The starting design was an antibody Fv against an RES domain-containing protein from Opitutae, possibly a single domain of it. Nothing was tested at the bench, so all structures and effects on binding here are computational predictions.

Target: MNFRLDYNRSAFAIFEVTFFGGLTPTWREESGFPAIYATEQEAQIEIAEMLILQLGQFIAGEREFDDAQSISDFILPVKVWSDGSIETERGRRFGAEPW

Starting design: VH: DVQLQESGPSLVKPSQTLSLTCSVTGDSITRGQWSWIRKFPGNRLEYMGYVIYDGRIYYNPSLKSRISITRDTSKNQYYLDLNSVTTEDTATYYCANLAKGYWGQGTLVTVSA VL: DIVLTQSPATLSVTPGNSVSLSCRASQSVYYSLHWYQQKSHESPRLLIKYTKERASGIPSRFRGRGRGTRFRLSINSVETEDFGMYFCQQAFLLPYTFGGGTKLEIK

The predicted pose of the binder on its target:
């Protein structure tokens, strides 16, 4: 019986494009698994908070204006497997980042 | 190449004012945020305050009205004054730009009679 | 003030092995959590800013993760130069505060 590995749910995750054009989750939990969001709006709020923090860094003198004013990260729908890994609609799967 | 260098006396008597200078080379104190941090014996770090690019300041409430941070942009220096010191103010004092990871070498200030 | 609790206080490791250091905040600091290394007789060195962003010149064996109140710094394949003190620092609310540190020492 492997219902734990086959059990999944729909969610959202935030991604960035790596230097070589690959895909990687923007945030990971303490466990090493990608951060997930139950709704698209929750993920959008996270991106908004990231932008607010960057703009605050500029105002506090910690970051340059051009760098602070935009976020390139984006949201994708994902399936969440029982082991905590996530899978994009195109079949890319992301598990825990090892040591 | 950015360098921060603390300078000032290494020994201060109780009730006097501790005064330190941070000299910055390779970057301008009119950009960013410039901080003072101290490290007590036993590895406890305390954030003391900052001055930012337009001269606005912040002081840690734990230091109440004892702390003053000022700057001289023509010398590219910023300063710490800590009034009415006690032996509890004995620490290594650092100037730093925390966001960029610039730290001075640190200067040990001992408060004793 | 936001209290940062680091654990363990001391971590003994043989070079080549991997380790994980923990930092827990008394309230959410969102992603505004930084990691520093301090070796004996040196100034603190910024390793990771904003949870996961490596500072300039920091090797990729250093990785940060977490969010909210629970954060970790991982060091893959510890090198002899990595031994020393590690501090977390929150930059979410003033005054900024530091953890009590984790000493990484040779086993």
């Amino acid at each position: 019986m492997n219902f734990r590995l086959d059990y999944n749910r729909s969610a959202f995750a935030i991604f960035e494009v790596t230097f070589f054009g690959g895909l990687t989750p923007t945030w990971r939990e303490e466990s090493g698994f990608p951060a997930i969001y139950a709704t698209e709006q929750e993920a959008q709020i996270e991106i908004a908070e990231m932008l607010i923090l960057q703009l605050g860094q500029f105002i506090a003198g910690e970051r340059e204006f051009d760098d602070a004013q935009s976020i390139s990260d984006f949201i994708l729908p994902v399936k969440v497997w029982s082991d905590g890994s996530i899978e994009t609609e195109r079949g890319r799967r992301f598990g825990a980042e090892p040591w | 190449d950015v360098q921060l260098q603390e300078s000032g006396p290494s020994l201060v008597k109780p009730s006097q004012t501790l005064s330190l200078t941070c000299s910055v080379t390779g970057d301008s104190i009119t950009r960013g945020q410039w901080s003072w941090i101290r490290k007590f014996p036993g590895n406890r770090l305390e954030y003391m305050g900052y001055v930012i690019y337009d001269g606005r300041i912040y002081y840690n409430p734990s230091l109440k009205s004892r702390i003053s941070i000022t700057r001289d942009t023509s010398k590219n220096q910023y300063y710490l004054d800590l009034n009415s010191v006690t032996t509890e103010d004995t620490a290594t004092y650092y100037c730093a730009n925390l966001a960029k990871g610039y730290w001075g070498q640190g200067t040990l200030v001992t408060v004793s009679a | 003030d936001i209290v940062l609790t680091q654990s363990p206080a001391t971590l003994s490791v043989t070079p080549g092995n991997s380790v994980s250091l923990s930092c827990r905040a008394s309230q959410s600091v969102y992603y505004s959590l930084h990691w520093y290394q301090q070796k004996s007789h040196e100034s603190p060195r910024l390793l990771i800013k904003y949870t996961k962003e490596r500072a300039s010149g920091i090797p990729s064996r250093f990785r940060g993760r977490g969010r909210g109140t629970r954060f970790r710094l991982s060091i893959n394949s510890v090198e002899t130069e990595d031994f020393g003190m590690y501090f977390c620092q929150q930059a979410f609310l003033l005054p900024y505060t530091f953890g009590g540190g984790t000493k990484l020492e040779i086993k």

Residues are numbered sequentially along each chain, without an antibody numbering scheme. The Fv sat with its light chain making most of the contacts. Light-chain CDR-L1 and CDR-L2 surrounded target Trp27, while framework Arg63, Arg67 and Arg72 formed salt bridges with target Glu97, Glu29 and Glu30. The heavy chain met the stretch from target Ile59 to Glu62.

## Candidate 1

Heavy-chain Q33Y with light-chain Y31M and T51W was predicted to be severely damaging. Heavy-chain Gln33 had hydrogen-bonded to the backbone of target Ala60 and Gly61. Light-chain Tyr31 and Thr51 had rested against target Trp27, with Tyr31 also hydrogen-bonding to target Glu46. No reliable pose emerged, and the blame could not be assigned to one swap.

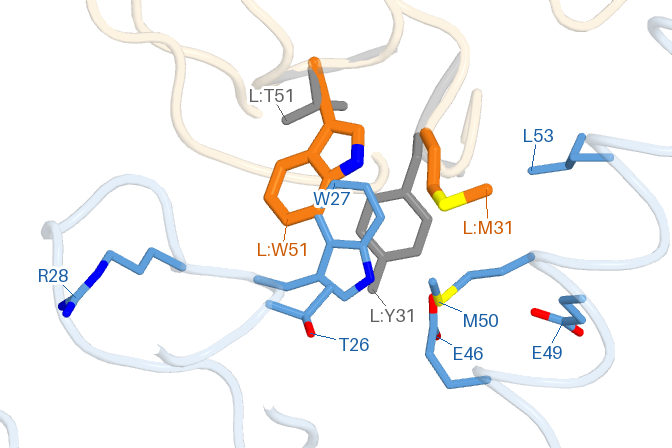
Light-chain Y31M and T51W are overlaid on the earlier pose near target Trp27 and Glu46, with old side chains gray, new ones orange and target residues blue. Only one of the repeated predictions is pictured each time, with dashes for its possible hydrogen bonds; the description keeps to bonds found in a majority of the models.

## Candidate 2

Heavy-chain R56Y, in CDR-H2, was also predicted to be highly damaging. Arg56 had only grazed target Ile59, yet the tyrosine variant had no dependable placement. Losing positive charge against an acidic target may have mattered, but the contacts did not explain it.

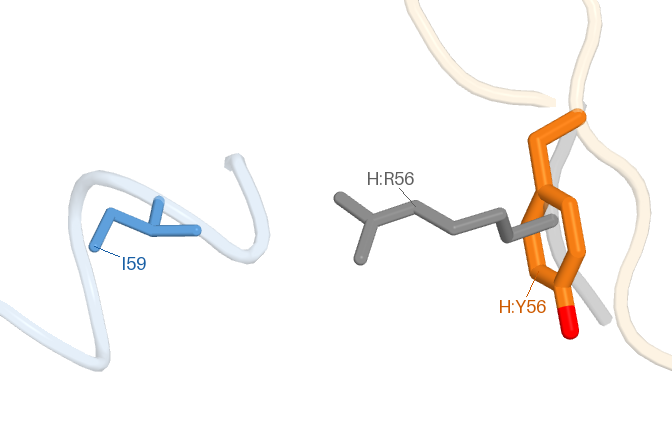
Heavy-chain R56Y is shown beside target Ile59.

## Candidate 3

For heavy-chain Q33A, in CDR-H1, the prediction was heavy damage. Alanine lacks the amide that can hydrogen-bond to the backbone of target Ala60, and the complex became uncertain. Made alone, this swap suggested that the glutamine side chain helped locate the heavy chain.

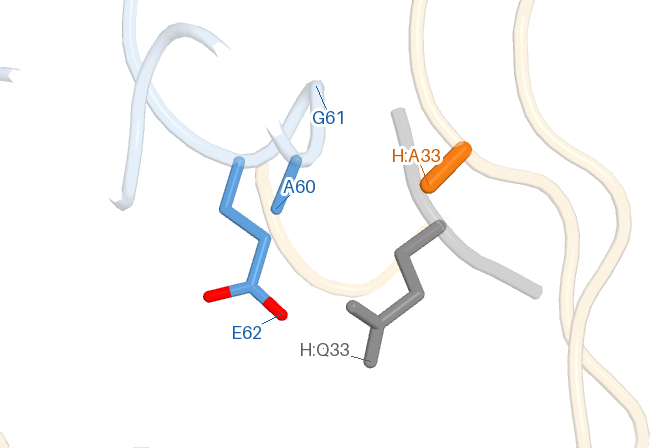
Heavy-chain Q33A is shown with target Ala60, Gly61 and Glu62.

## Candidate 4

Light-chain S32Y, in CDR-L1, was predicted to be very damaging. Ser32 had lain at the edge of contact with target Leu53, and tyrosine gave no trustworthy pose. There may have been too little room for a ring against the target helix.

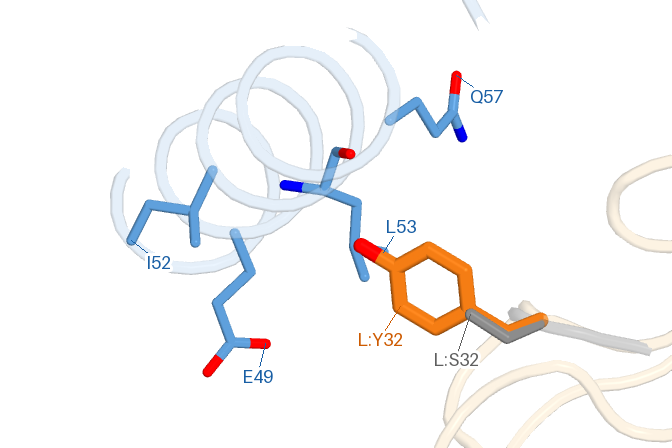
Light-chain S32Y is overlaid on the earlier pose near target Glu49, Leu53 and Gln57.

## Candidate 5

A strongly damaging effect was predicted for light-chain K52W, in CDR-L2. Lys52 had formed a salt bridge with target Glu16, hydrogen-bonded to the backbone of Thr26, and lain against Thr26 and Trp27. Tryptophan offers surface but no charge, which may be why the variant could not be placed with confidence.

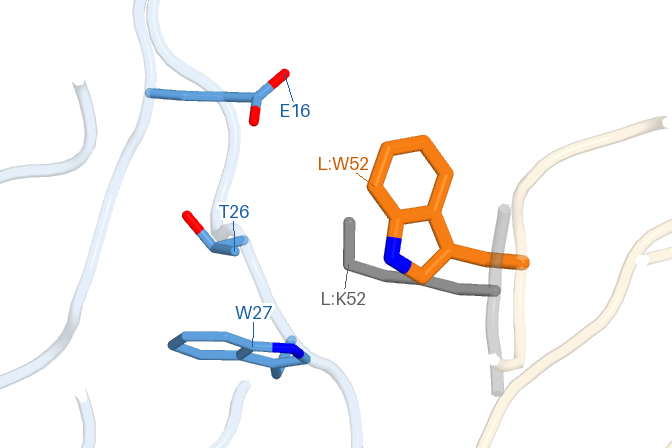
Light-chain K52W is shown with target Glu16, Thr26 and Trp27.

## Candidate 6

Together, heavy-chain Q33S and Y53F and light-chain Y31V were predicted to be severely damaging. Heavy-chain Tyr53 had hydrogen-bonded to the backbone of target Ile59 and leaned on Ile59 and Gly61. Both tyrosine swaps removed a hydroxyl, and serine shortened the reach toward target Ala60. No clear pose remained, and any of these changes could have contributed.

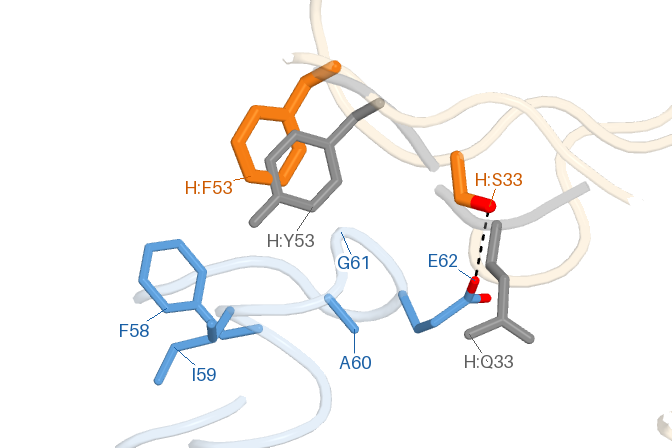
Heavy-chain Y53F and Q33S are shown along target Phe58 to Glu62.

## Candidate 7

Heavy-chain A99M with light-chain Y31W and S32N was predicted to be damaging. Heavy-chain Met99 touched target Glu62 as alanine had. Light-chain Trp31 kept target Trp27 and reached Met50 but gave up Glu46, while light-chain Asn32 gained a hydrogen bond to target Gln57. Among other shifts, light-chain Thr51 left target Trp27 and light-chain Arg67 lost its bond to target Tyr37. The new contacts apparently did not repay the losses.

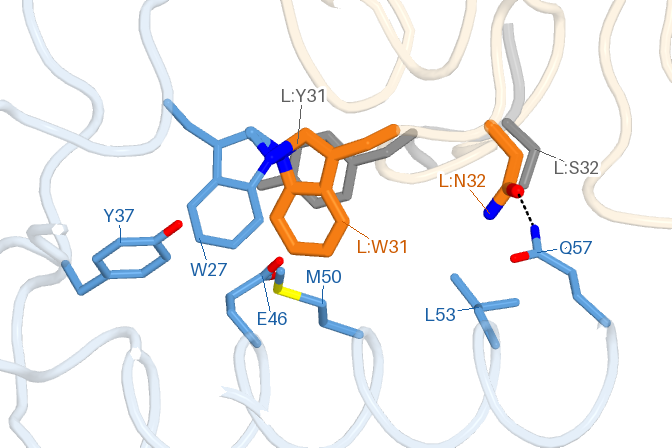
Light-chain Y31W and S32N are shown with target Trp27, Glu46, Met50 and Gln57.

## Candidate 8

On its own, light-chain Y31G was predicted to be deeply damaging. Glycine removed both the ring against target Trp27 and the hydroxyl available to Glu46, and no convincing pose was found. Tyr31 therefore looked like an anchor, although glycine may also have loosened the loop.

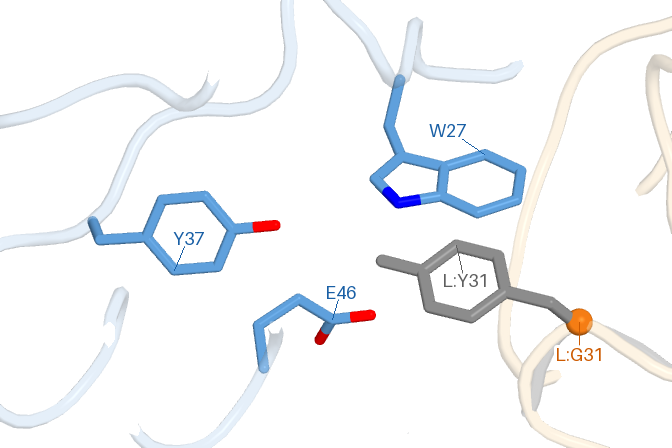
Light-chain Y31G is overlaid on the earlier pose near target Trp27, Tyr37 and Glu46.

## Candidate 9

Light-chain K52Q carried a prediction of severe damage. Glutamine can still donate hydrogen bonds, but it cannot replace the salt bridge to target Glu16, and the pose was unresolved. With both a bulky and a polar neutral replacement faring badly, lysine's charge seemed the likeliest requirement.

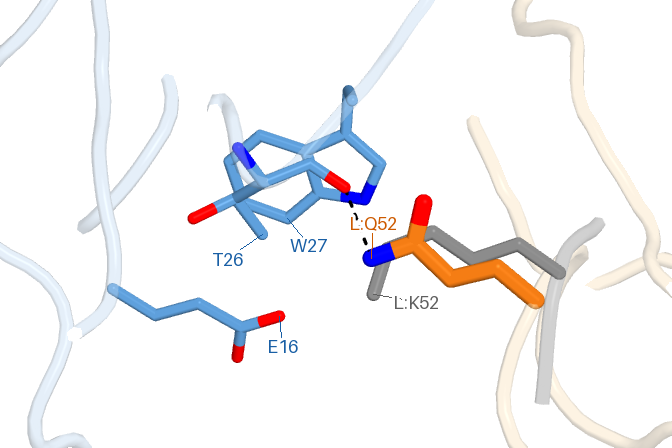
Light-chain K52Q is shown with target Glu16, Thr26 and Trp27.

## Candidate 10

Light-chain Y96H, in CDR-L3, was predicted to be advantageous and entered the working design. Tyrosine and histidine each only brushed target Glu62, while light-chain Arg65 gained a hydrogen bond to the backbone of target Glu97. A smaller polar ring may have suited the nearby carboxylate, though the local contacts offered no clear explanation.

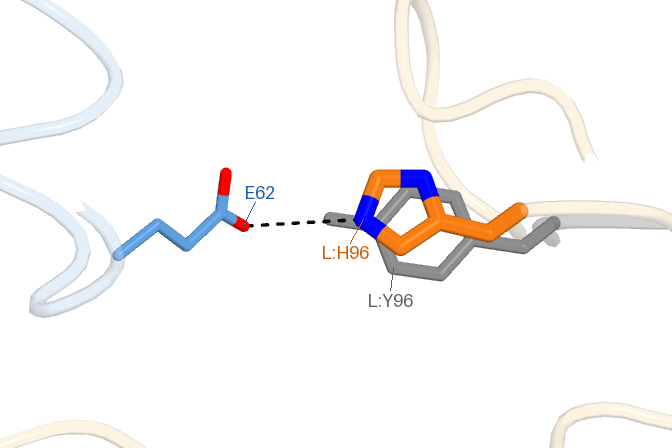
Light-chain Y96H is shown beside target Glu62.

## Candidate 11

Light-chain S32W was predicted to be extremely damaging. Serine had been just within reach of target Leu53 and Gln57, and tryptophan left the complex without a credible pose. As with tyrosine here, crowding against the helix was a plausible cause.

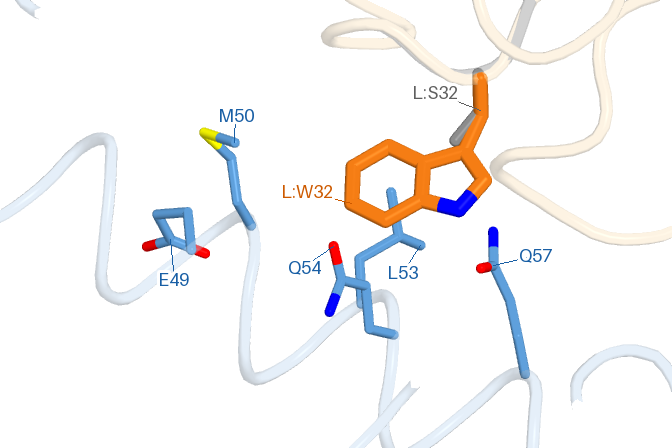
Light-chain S32W is overlaid on the earlier pose near target Met50, Leu53 and Gln57.

## Candidate 12

An advantageous effect was predicted for light-chain R54L, in CDR-L2, and it joined Y96H in the working design. Neither residue made lasting contact with the target, so any benefit was presumably indirect. Light-chain Tyr30 settled against target Leu53. Around target Trp99, light-chain Arg63 gained packing as Arg65 and Arg72 lost it, and Arg65 moved its backbone hydrogen bond from target Glu97 to Trp99.

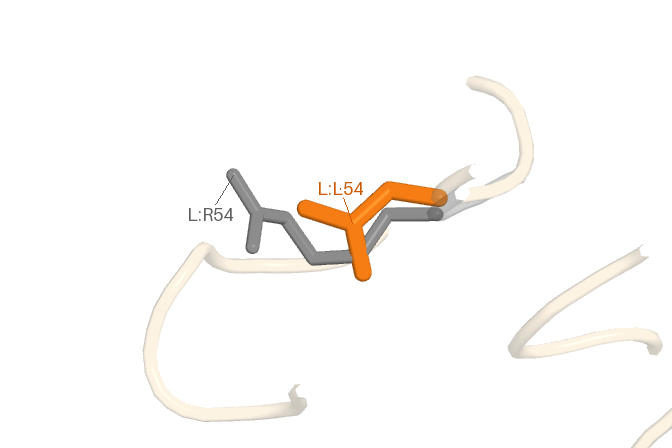
Light-chain R54L is shown with no target residue close enough to draw.

## Candidate 13

Heavy-chain I52L and K100R with light-chain L94N were predicted to be tolerated, with essentially no change, and the working design stayed as it was. Heavy-chain Leu52 packed against target Ala60, which isoleucine had only skimmed, and heavy-chain Arg100 preserved lysine's salt bridge to target Glu64. Light-chain position 94 stayed clear of the target. Heavy-chain Gln33 lost a hydrogen bond to target Glu62 and heavy-chain Tyr53 its packing on Ile59, perhaps cancelling the gain.

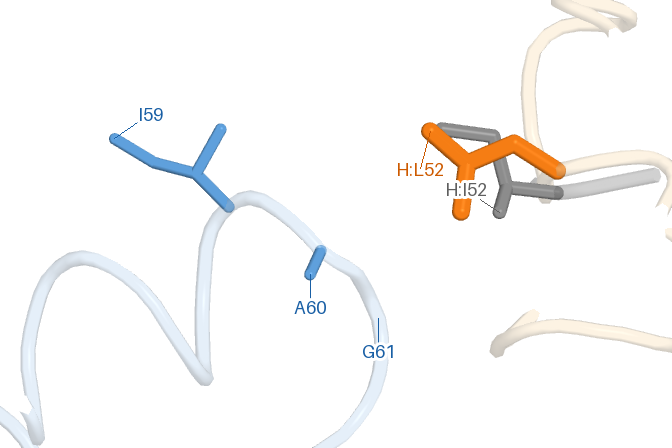
Heavy-chain I52L is shown with target Ile59, Ala60 and Gly61.

## Candidate 14

Light-chain E53Y, in CDR-L2, was predicted to be damaging. Glu53, salt-bridged to target Arg63 at the start, was only marginally touching it by this stage. Tyrosine instead made glancing contact with target Glu16 and Trp27, and light-chain Ser32 gained a hydrogen bond to target Gln57. Even a loose charge pairing may have been worth more than a poorly seated ring.

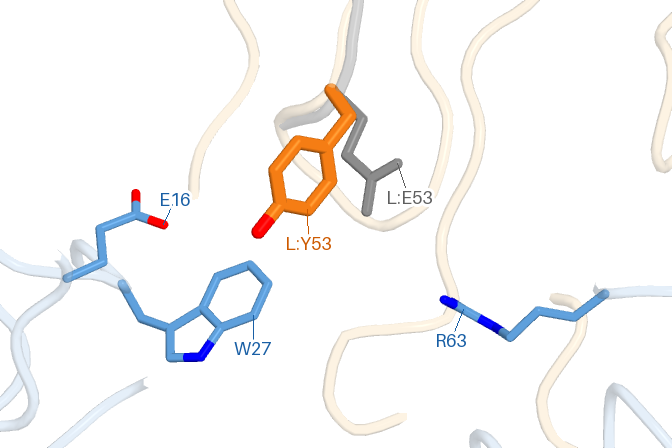
Light-chain E53Y is shown with target Glu16, Trp27 and Arg63.

## Candidate 15

Combining heavy-chain I52L with light-chain L94N and H96R was predicted to be advantageous, and all three went into the working design. Light-chain Arg96 formed a salt bridge with target Glu62, which histidine had hardly reached. Heavy-chain Leu52 again met target Ala60 and light-chain Asn94 made no steady contact, while heavy-chain Gln33 lost its bonds to target Gly61 and Glu62. Since candidate 13 shared I52L and L94N, the salt bridge was the likeliest source of the gain, though H96R was never tried alone.

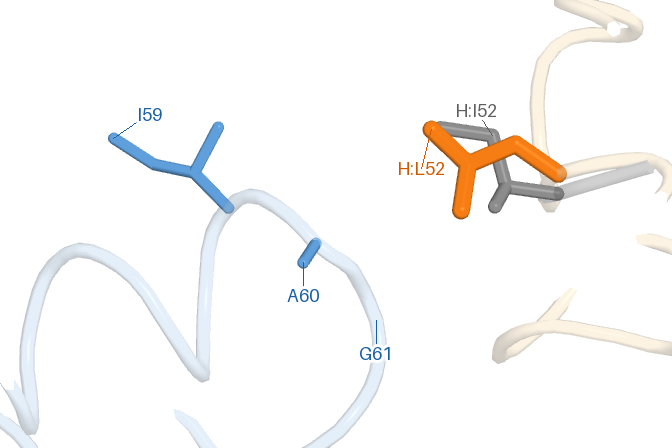
Heavy-chain I52L is shown beside target Ile59, Ala60 and Gly61.

## Candidate 16

The prediction for heavy-chain A99Y, in CDR-H3, was damaging. Tyrosine extended alanine's packing from target Glu62 to Arg63, and heavy-chain Gln33 regained target Gly61. However, heavy-chain Leu52 came off target Ala60, and light-chain Tyr31 traded its hold on target Glu46 for a backbone hydrogen bond to Met50. The larger ring seemed to have shifted the Fv at the expense of established contacts.

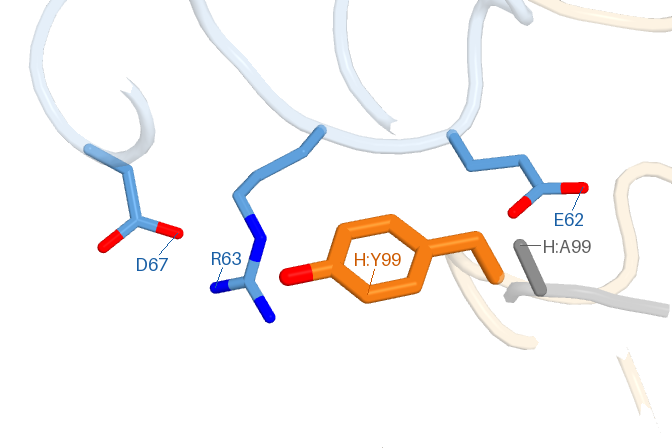
Heavy-chain A99Y is shown with target Glu62, Arg63 and Asp67.

## What this target wants

The best design overall was candidate 15, carrying heavy-chain I52L and light-chain R54L, L94N and Y96R. It was predicted to be far better than the start, with a confidently modelled interface.

Final design: VH: DVQLQESGPSLVKPSQTLSLTCSVTGDSITRGQWSWIRKFPGNRLEYMGYVLYDGRIYYNPSLKSRISITRDTSKNQYYLDLNSVTTEDTATYYCANLAKGYWGQGTLVTVSA VL: DIVLTQSPATLSVTPGNSVSLSCRASQSVYYSLHWYQQKSHESPRLLIKYTKELASGIPSRFRGRGRGTRFRLSINSVETEDFGMYFCQQAFLNPRTFGGGTKLEIK

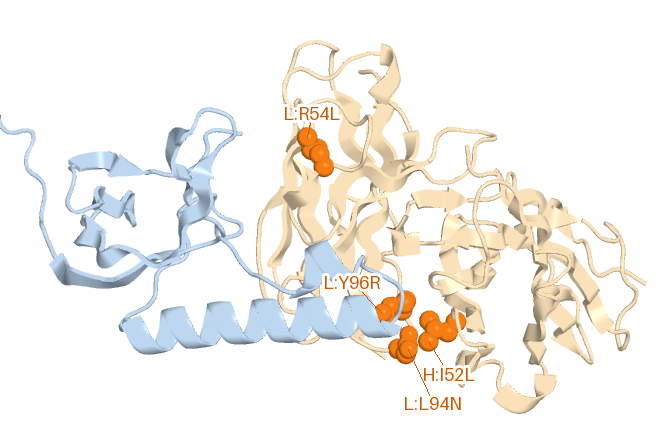
The whole final complex is shown with the target pale blue, the binder pale orange and side chains that differ from the start as orange spheres.

The predictions favored positive side chains placed against the target's carboxylates: light-chain Lys52 at Glu16, light-chain Arg96 at Glu62, and either lysine or arginine at heavy-chain 100 facing Glu64. Light-chain framework arginines also paired with target Glu29, Glu30 and Glu97, although they were never varied.

Side chains that could both pack and hydrogen-bond were favored too, notably light-chain Tyr31 at target Trp27 and Glu46. Heavy-chain Gln33 and Tyr53 supplied hydrogen bonds to the backbone of target Ala60 and Ile59, with heavy-chain Leu52 packing alongside. The predictions also supported keeping light-chain Glu53 near target Arg63, keeping heavy-chain Arg56, and using leucine at light-chain 54, the last two for unclear reasons.

The things to avoid were neutralizing light-chain Lys52, trimming light-chain Tyr31 or heavy-chain Gln33, and putting large rings at light-chain 32 or heavy-chain 99. In these models, the target rewarded well-placed charges and hydrogen bonds more than added aromatic bulk.